A lone tryptophan sat among the aspartates and glutamates of a mostly helical patch on the target, a DUF488 family protein. The binder was a 116-residue nanobody (VHH).

Target sequence: MSTIKTVRIYAKEQPAGYRILVDRLWPRGIKKEAANLDEWEKELAPSRDLRIWFKHDPARYPDFRQDYLEELADNPEWPPFVEHLQELLQKGDVLFLYGAKDEEHNQAVVLKEAAKEALAKLP

Starting nanobody: QLQLVESGGGLVQAGGSMRLSCAASGTIIGYYLGWHRQAPGKQRELVAKILGDTTKYDDSVKGRFTISRDNTKNTVYLQMNSLKVEDTAVYYCAARLPGGPSSEYWGQGTQVTVSS

This is the structural model for those sequences.
């Protein structure tokens, strides 16, 4: 059964799958051809204001999560992305790539949970 | 303690245009911003909002209303075109910070009346 995984783009070992970068900014020190990305989905990343406020502070993560979910719900690119994910998951695993050091308190984790909930509501 | 003051409301004929302004007492940079309205006997409802770089509109105003901001003047605008009698309401400006618990700031409202 195909799944969505969050994967740090700097990780030495990375699983196989369809590779989607979900950061707004390109990760430092990585060439585009070396990143081996299938997609860069920066339009769904948290807004600049939300990212700057969050500063990857774990204490702010619950409020960050709520505000990011609200941004996604209002983002017109969200529904077509969910449909795209449904098609991709018929073919194999999908990877949400991110640069943040904190593997548990980042936007890719929130995006994965939002995607799983939205996919469950599709026919 | 952000203070918001709306202006620009008044009487306008159906089909007309009007621009509302919301002057803030300090920077609006970093705030989620919005316009709401309350018609007589109805609950206050969202009209338009800005979340970061994204705008969202109620379906009843899509294509007719535009929310915008001027960070140098600390002002939020609502451009209202093709006005309908149903748009008659008190319009309120709102602002909140990301992660703010219930730090929503509201203006006093400005009346918009659309006559047929």
């Amino acid at each position: 059964m195909s799944t969505i995984k969050t994967v740090r783009i700097y990780a030495k070992e990375q699983p196989a799958g369809y590779r989607i970068l979900v950061d707004r900014l390109w990760p430092r020190g990585i060439k585009k051809e070396a990143a081996n990305l299938d997609e860069w989905e920066k339009e769904l990343a948290p807004s600049r204001d939300l990212r700057i406020w969050f500063k990857h502070d774990p204490a702010r993560y619950p409020d960050f999560r709520q505000d990011y979910l609200e941004e996604l719900a209002d983002n017109p690119e969200w529904p077509p992305f969910v449909e795209h994910l449904q098609e991709l998951l018929q073919k194999g695993d999908v990877l949400f790539l991110y640069g943040a050091k904190d593997e548990e308190h980042n936007q890719a984790v929130v995006l994965k949970e939002a995607a799983k909930e939205a996919l469950a509501k599709l026919p | 303690q952000l203070q918001l003051v709306e202006s620009g409301g008044g009487l306008v004929q159906a089909g007309g245009s009007m621009r509302l302004s919301c002057a803030a007492s300090g920077t609006i940079i970093g705030y989620y911003l919005g316009w709401h309205r309350q018609a007589p006997g109805k609950q206050r409802e969202l009209v338009a909002k800005i979340l970061g770089d994204t705008t969202k509109y109620d379906d009843s105003v899509k294509g007719r209303f535009t929310i915008s901001r001027d960070n140098t003047k600390n002002t939020v605008y609502l451009q209202m075109n093709s006005l309908k009698v149903e748009d008659t309401a008190v319009y309120y400006c709102a602002a909140r910070l990301p992660g703010g618990p219930s730090s929503e700031y509201w203006g006093q409202g400005t009346q918009v009346t659309v006559s047929s």

Every structure and every effect on binding described here was a computed estimate, and none was measured. Each variant was made from the best design so far, called the baseline, and compared with it. Residues were numbered sequentially along each chain, with no antibody numbering scheme.

L51K, in the binder's CDR2, probably impaired binding. It exchanged a hydrophobic side chain for a positively charged one, but neither the starting design nor the variant could be placed reliably on the target, so no contact could explain the result. The starting design remained the baseline.

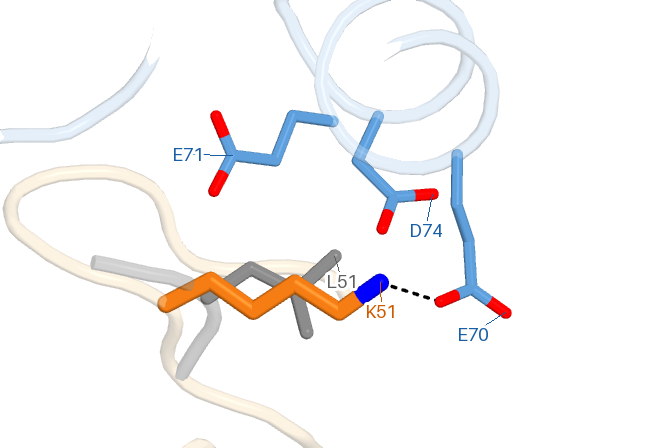
L51K with target E70, E71 and D74, showing the old side chain in gray, the new one in orange and target residues in blue. Throughout, dashed lines are the polar contacts of just the one model drawn; the text goes by what most predictions agree on, which may be fewer bonds.

With S102N applied in CDR3, predicted binding was roughly maintained. One small polar residue replaced another, the binder's position stayed uncertain, and the edit was not kept.

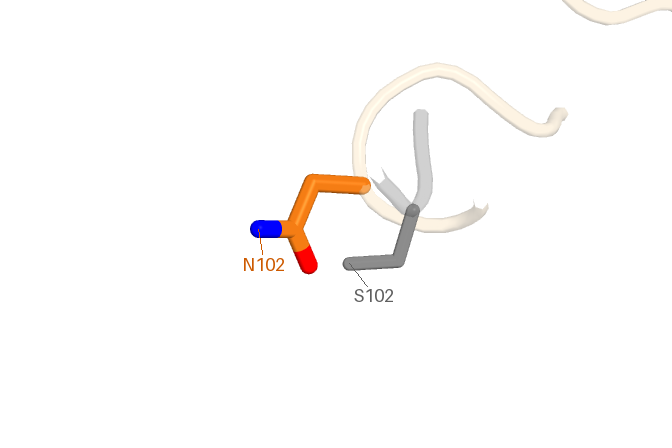
S102N, with the old binder laid onto the new pose and no target residue close enough to draw.

E104Y, also in CDR3, was evaluated for its effect on binding, and the prediction was unfavorable. Removing a negative charge might have been expected to suit an acidic surface, but there was no dependable binding geometry with either glutamate or tyrosine. The edit was dropped.

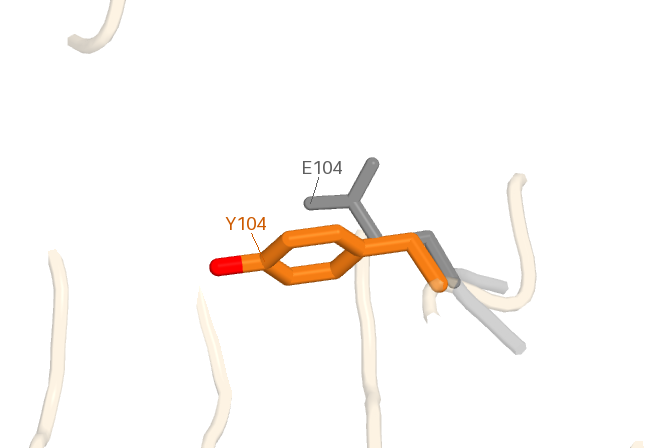
E104Y, with no target residue near enough to be shown.

After Y32L in CDR1, the binder was predicted to bind more loosely. Leucine kept some hydrophobic bulk while giving up the aromatic ring and its hydroxyl. Both complexes were too uncertain to show what that cost, and the tyrosine stayed.

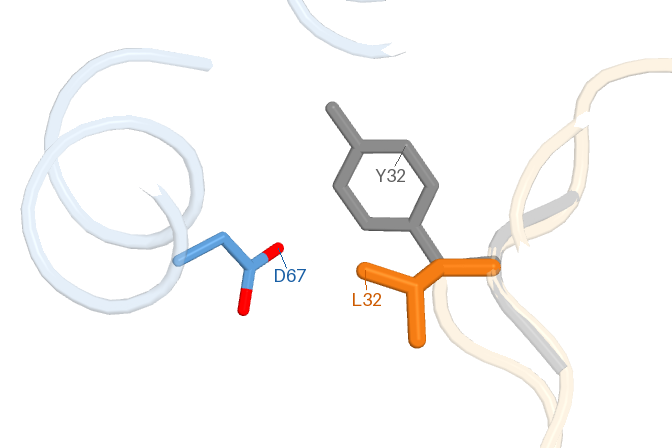
Y32L with target D67, the old binder laid onto the new pose.

Predicted affinity after R96N stood below that of the baseline. This CDR3 edit removed a long cationic side chain, which may have weakened attraction to the target's carboxylates, although neither model was firm enough to identify a partner. The arginine was retained.

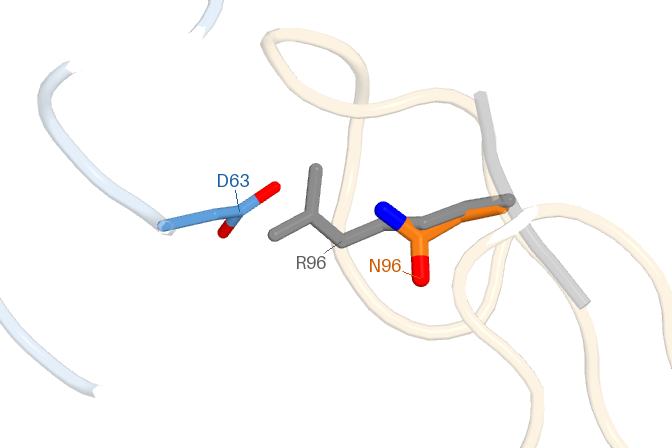
R96N with target D63, the old binder superposed on the new pose.

G99K probably weakened binding in the modelled complex. It put a long, charged side chain at a flexible point in CDR3. The binder still had no settled position from which to read a cause, and the edit was discarded.

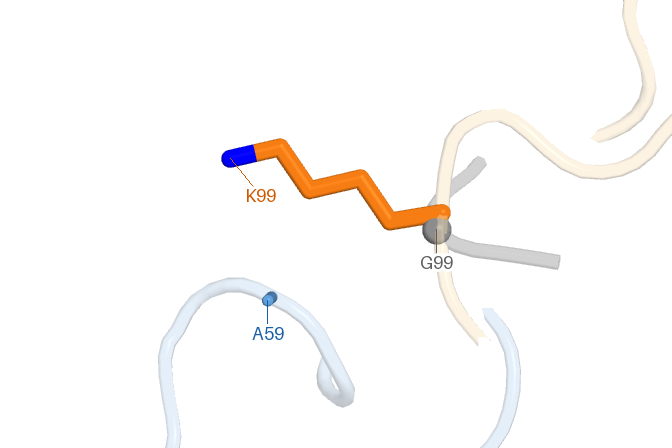
G99K with target A59, the old binder laid onto the new pose.

With G99Y applied, expected binding was likewise reduced, and the placement remained unresolved. Since a charged and an aromatic replacement had both lost ground, this position perhaps needed the small size or backbone freedom of glycine. The baseline was unchanged.

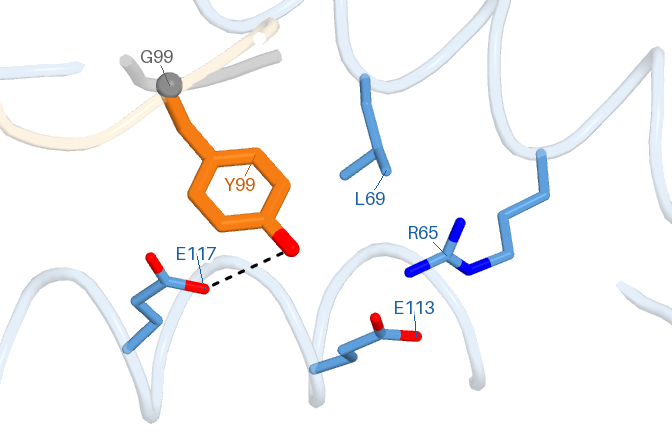
G99Y with target R65, L69, E113 and E117, the old binder superposed on the new pose.

G52L was assessed in CDR2, and the computed verdict on binding was unfavorable. Leucine added bulk and would have restricted the loop's backbone, but there were no trustworthy contacts before or after to show whether either mattered. The glycine stayed.

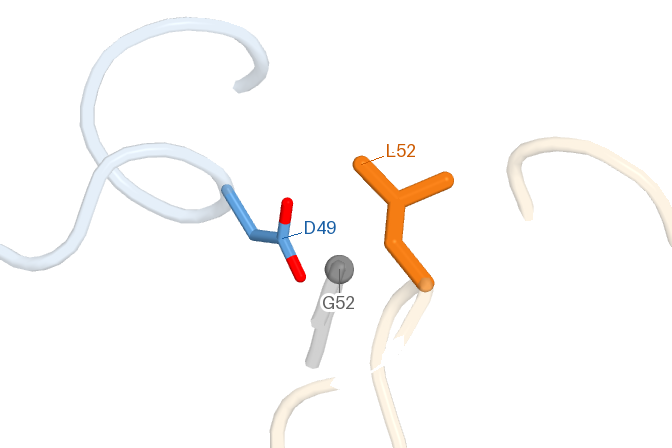
G52L with target D49, the old binder laid onto the new pose.

After I29E in CDR1, the binder was predicted to bind tighter, and it now took up a defined position on the target. Binder E29 itself made no consistent contact, so direct interactions did not explain the gain. A negative charge was not an obvious match for an acidic site, and it may have acted indirectly, for example by changing the loop's preferred shape. I29E was carried forward as the new baseline.

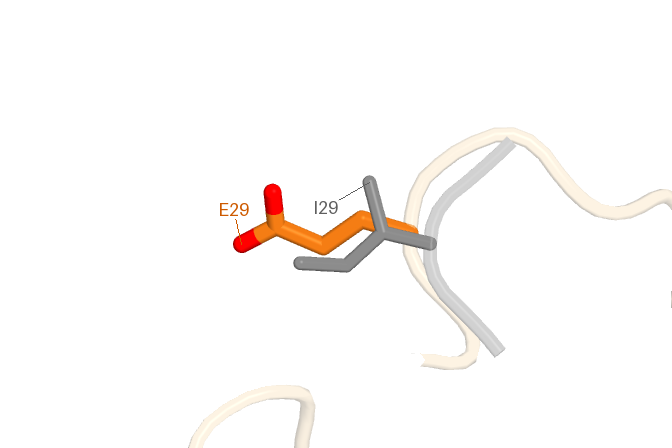
I29E, with no target residue close enough to draw.

Modelled affinity after K49L stood far below that of the baseline. Binder K49, in CDR2, had formed salt bridges with target E70 and D74. Leucine could not pair with those carboxylates, and the variant lost its defined placement, suggesting that the lysine helped anchor the binder. The edit was rejected.

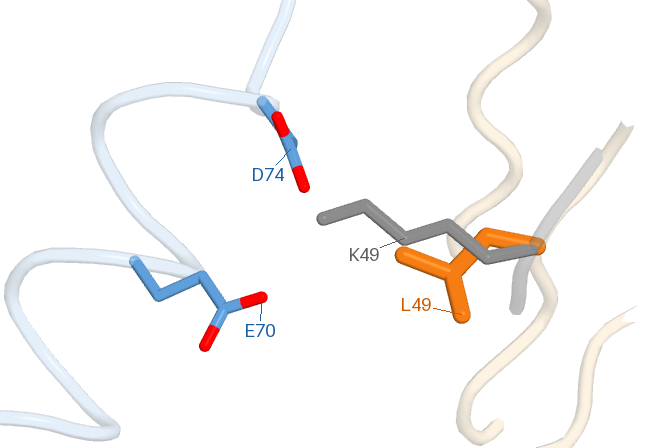
K49L with target E70 and D74, the variant laid onto the earlier design's pose.

P98I, in CDR3, probably improved binding, according to the prediction. The proline had rested against target W53 and hydrogen-bonded to it through the backbone, whereas the isoleucine lay against target D49 and L50. Elsewhere, binder Y32 gained packing with target E71 and binder L51 with target D74, while binder K49 lost its salt bridge to target E70. A branched hydrophobic side chain plausibly suited the target's L50 and let the wider interface settle differently. The baseline became I29E/P98I.

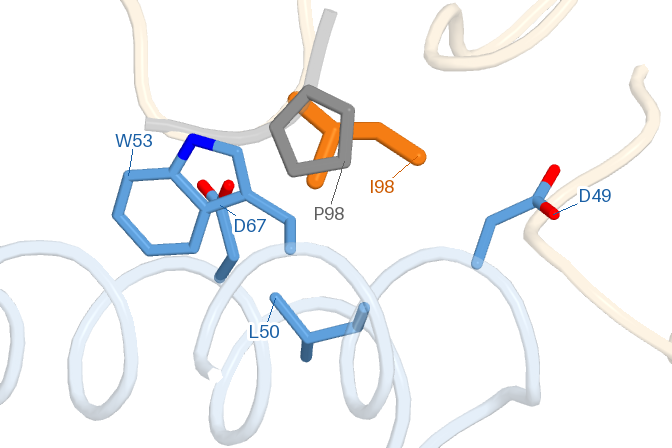
P98I with target D49, L50, W53 and D67.

With G99A applied, predicted binding was sharply reduced. The backbone of binder G99 had made a hydrogen bond to target D67, and with alanine the complex could no longer be modelled with confidence. That even a methyl group was costly agreed with the earlier lysine and tyrosine results. The loop presumably needed a conformation or a close approach that glycine allowed, and G99 was kept.

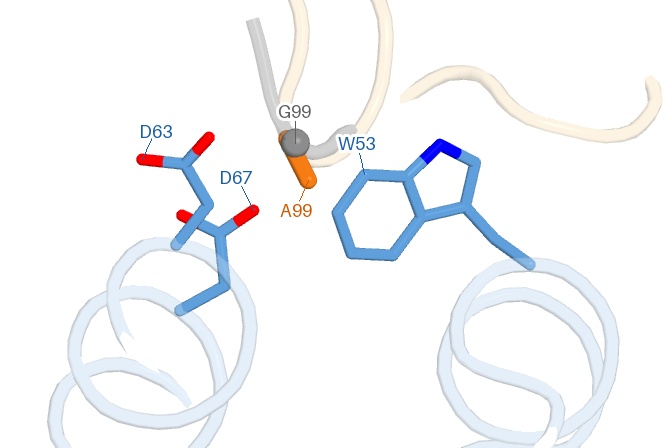
G99A with target W53, D63 and D67.

L51K was evaluated again, now on I29E/P98I, and the predicted effect on binding was favorable. The leucine had only leaned on target D74. The lysine formed salt bridges with target E70 and D74 and lay along E71, a natural fit for a long cationic side chain on an acidic helix. Binder T54 also gained contact with target N75, while the salt bridge between binder D53 and target R24 was lost.

The same edit had fared worse in the starting design, so its value depended on the background. The intervening edits may have positioned CDR2 where the lysine could reach its partners. The baseline became I29E/L51K/P98I.

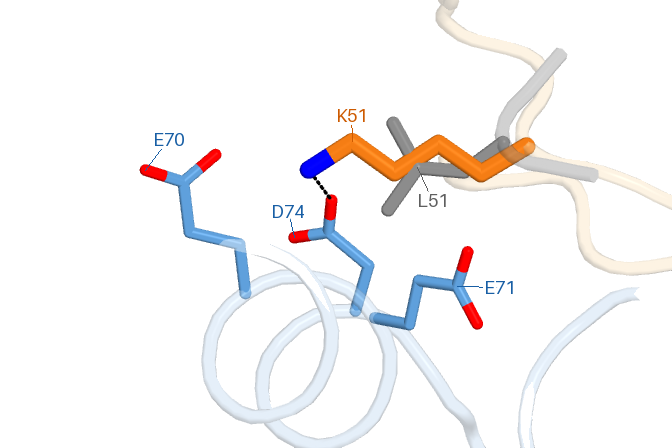
L51K with target E70, E71 and D74.

After Y32N, the binder was expected to bind much more loosely. Binder Y32 had packed against target D67 and E71 and hydrogen-bonded to E71. Asparagine could form hydrogen bonds in principle but lacked the reach and broad surface of tyrosine, which may be why the variant found no reliable position. It was not kept.

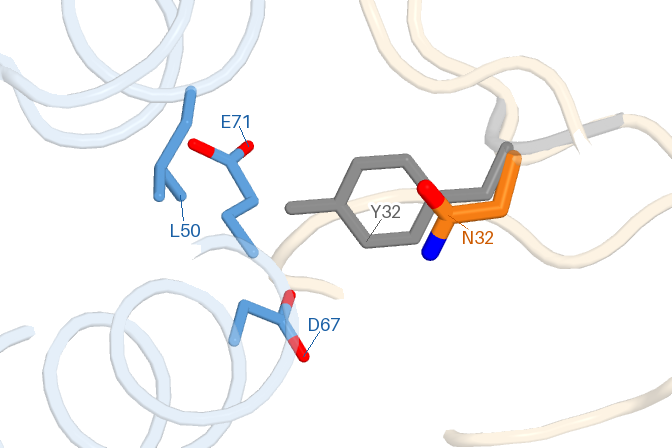
Y32N with target L50, D67 and E71, the variant laid onto the earlier design's pose.

Computed affinity after Y32L, retried in this background, stood far below that of the baseline. The tyrosine's contacts with target D67 and E71 again gave way to an uncertain complex. Leucine had now lost in both backgrounds, suggesting that hydrophobic bulk alone was insufficient here, and the baseline held.

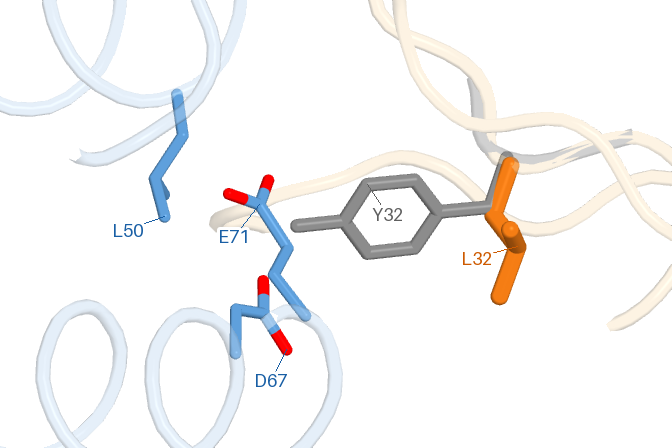
Y32L with target L50, D67 and E71, the variant superposed on the earlier design's pose.

I98P, which restored the original CDR3 residue, was predicted to impair binding severely. In this baseline the isoleucine touched target D49, L50 and W53. Proline kept contact with L50 and W53 and regained the backbone hydrogen bond to W53, but no longer reached D49, which formed a salt bridge with binder R69 instead.

Meanwhile CDR2 lost packing between binder K49 and target D74, binder K51 and target E71, and binder T54 and target N75. Position 98 therefore seemed to influence how the whole binder sat, and the added polar contacts apparently did not make up for the looser fit. The isoleucine stayed.

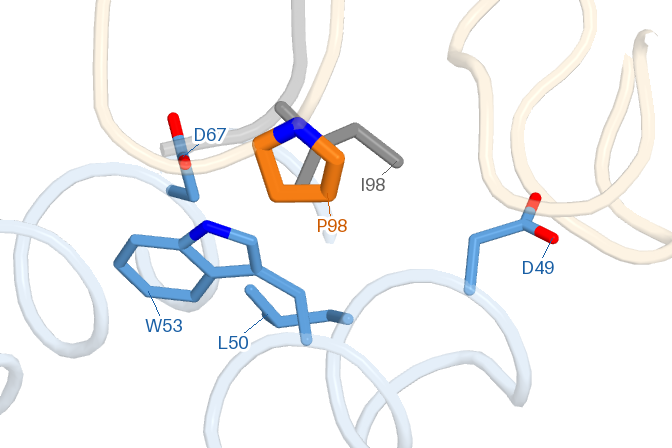
I98P with target D49, L50, W53 and D67.

With Y32V applied, modelled binding was greatly reduced, and the binder's placement became unreliable. Short, branched valine had no hydroxyl for target E71 and little surface to lay across D67 and E71. Together with the asparagine and leucine results, this suggested that the position needed the tyrosine's combination of size and hydrogen bonding, although no variant separated the ring from its hydroxyl. The edit was dropped.

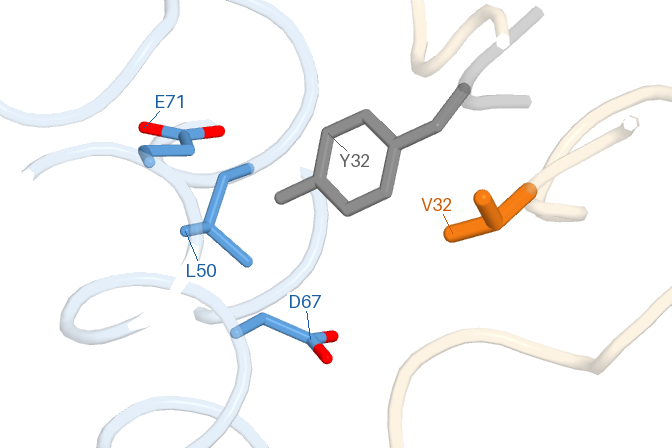
Y32V with target L50, D67 and E71.

G52Q was evaluated, and the prediction for binding was strongly unfavorable. Binder G52 had only grazed target S47. Glutamine made fuller contact with that serine, but binder I98 lost its packing against target W53. A side chain here may have nudged the binder away from its better fit, an interpretation also compatible with the earlier loss for G52L. The glycine was retained.

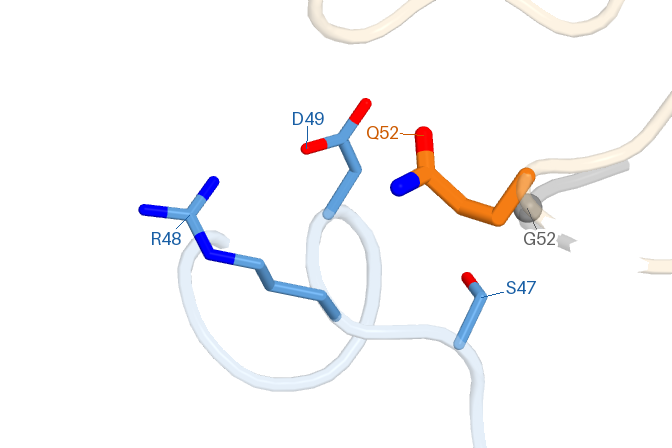
G52Q with target S47, R48 and D49.

The best design overall was I29E/L51K/P98I. It was predicted to bind far better than the starting nanobody, and its interface was modelled with confidence.

Final nanobody: QLQLVESGGGLVQAGGSMRLSCAASGTIEGYYLGWHRQAPGKQRELVAKIKGDTTKYDDSVKGRFTISRDNTKNTVYLQMNSLKVEDTAVYYCAARLIGGPSSEYWGQGTQVTVSS

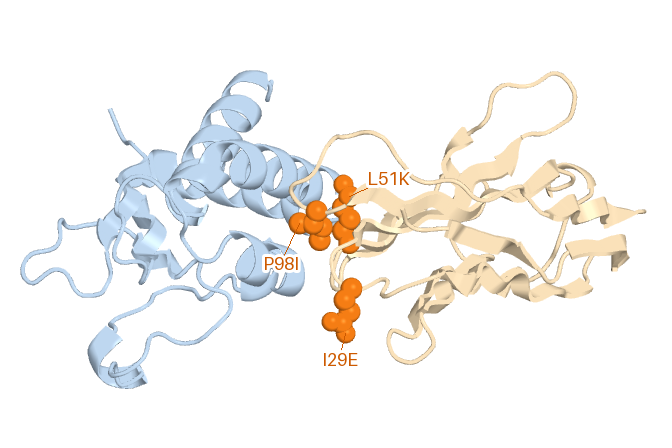
The whole final complex, with the target in pale blue, the binder in pale orange and the side chains changed by I29E/L51K/P98I as orange spheres.

The predictions favored a binder that met the target's acidic helix with long, well-placed cationic side chains. Binder K49 and K56 paired with target D74, binder K51 with target E70 and D74, and binder R96 with target D67 and E70. They also favored tyrosine at binder position 32, against target D67 and E71, and a branched hydrophobic residue, isoleucine, at position 98, against target D49, L50 and W53. Binder T54 added packing with target D74 and N75, and the backbones of binder G30 and G99 hydrogen-bonded to target D49 and D67, respectively. Glutamate was preferred to isoleucine at binder position 29, despite having no steady partner.

On the binder, the predictions argued against adding side chains at G52 or G99, replacing Y32 with a smaller residue, removing the charge of K49 or R96, and returning to proline at 98. E104Y was also disfavored, for no visible reason. Extra positive charge was not enough by itself: lysine was disfavored at 99, and was favored at 51 only once I29E/P98I was in place.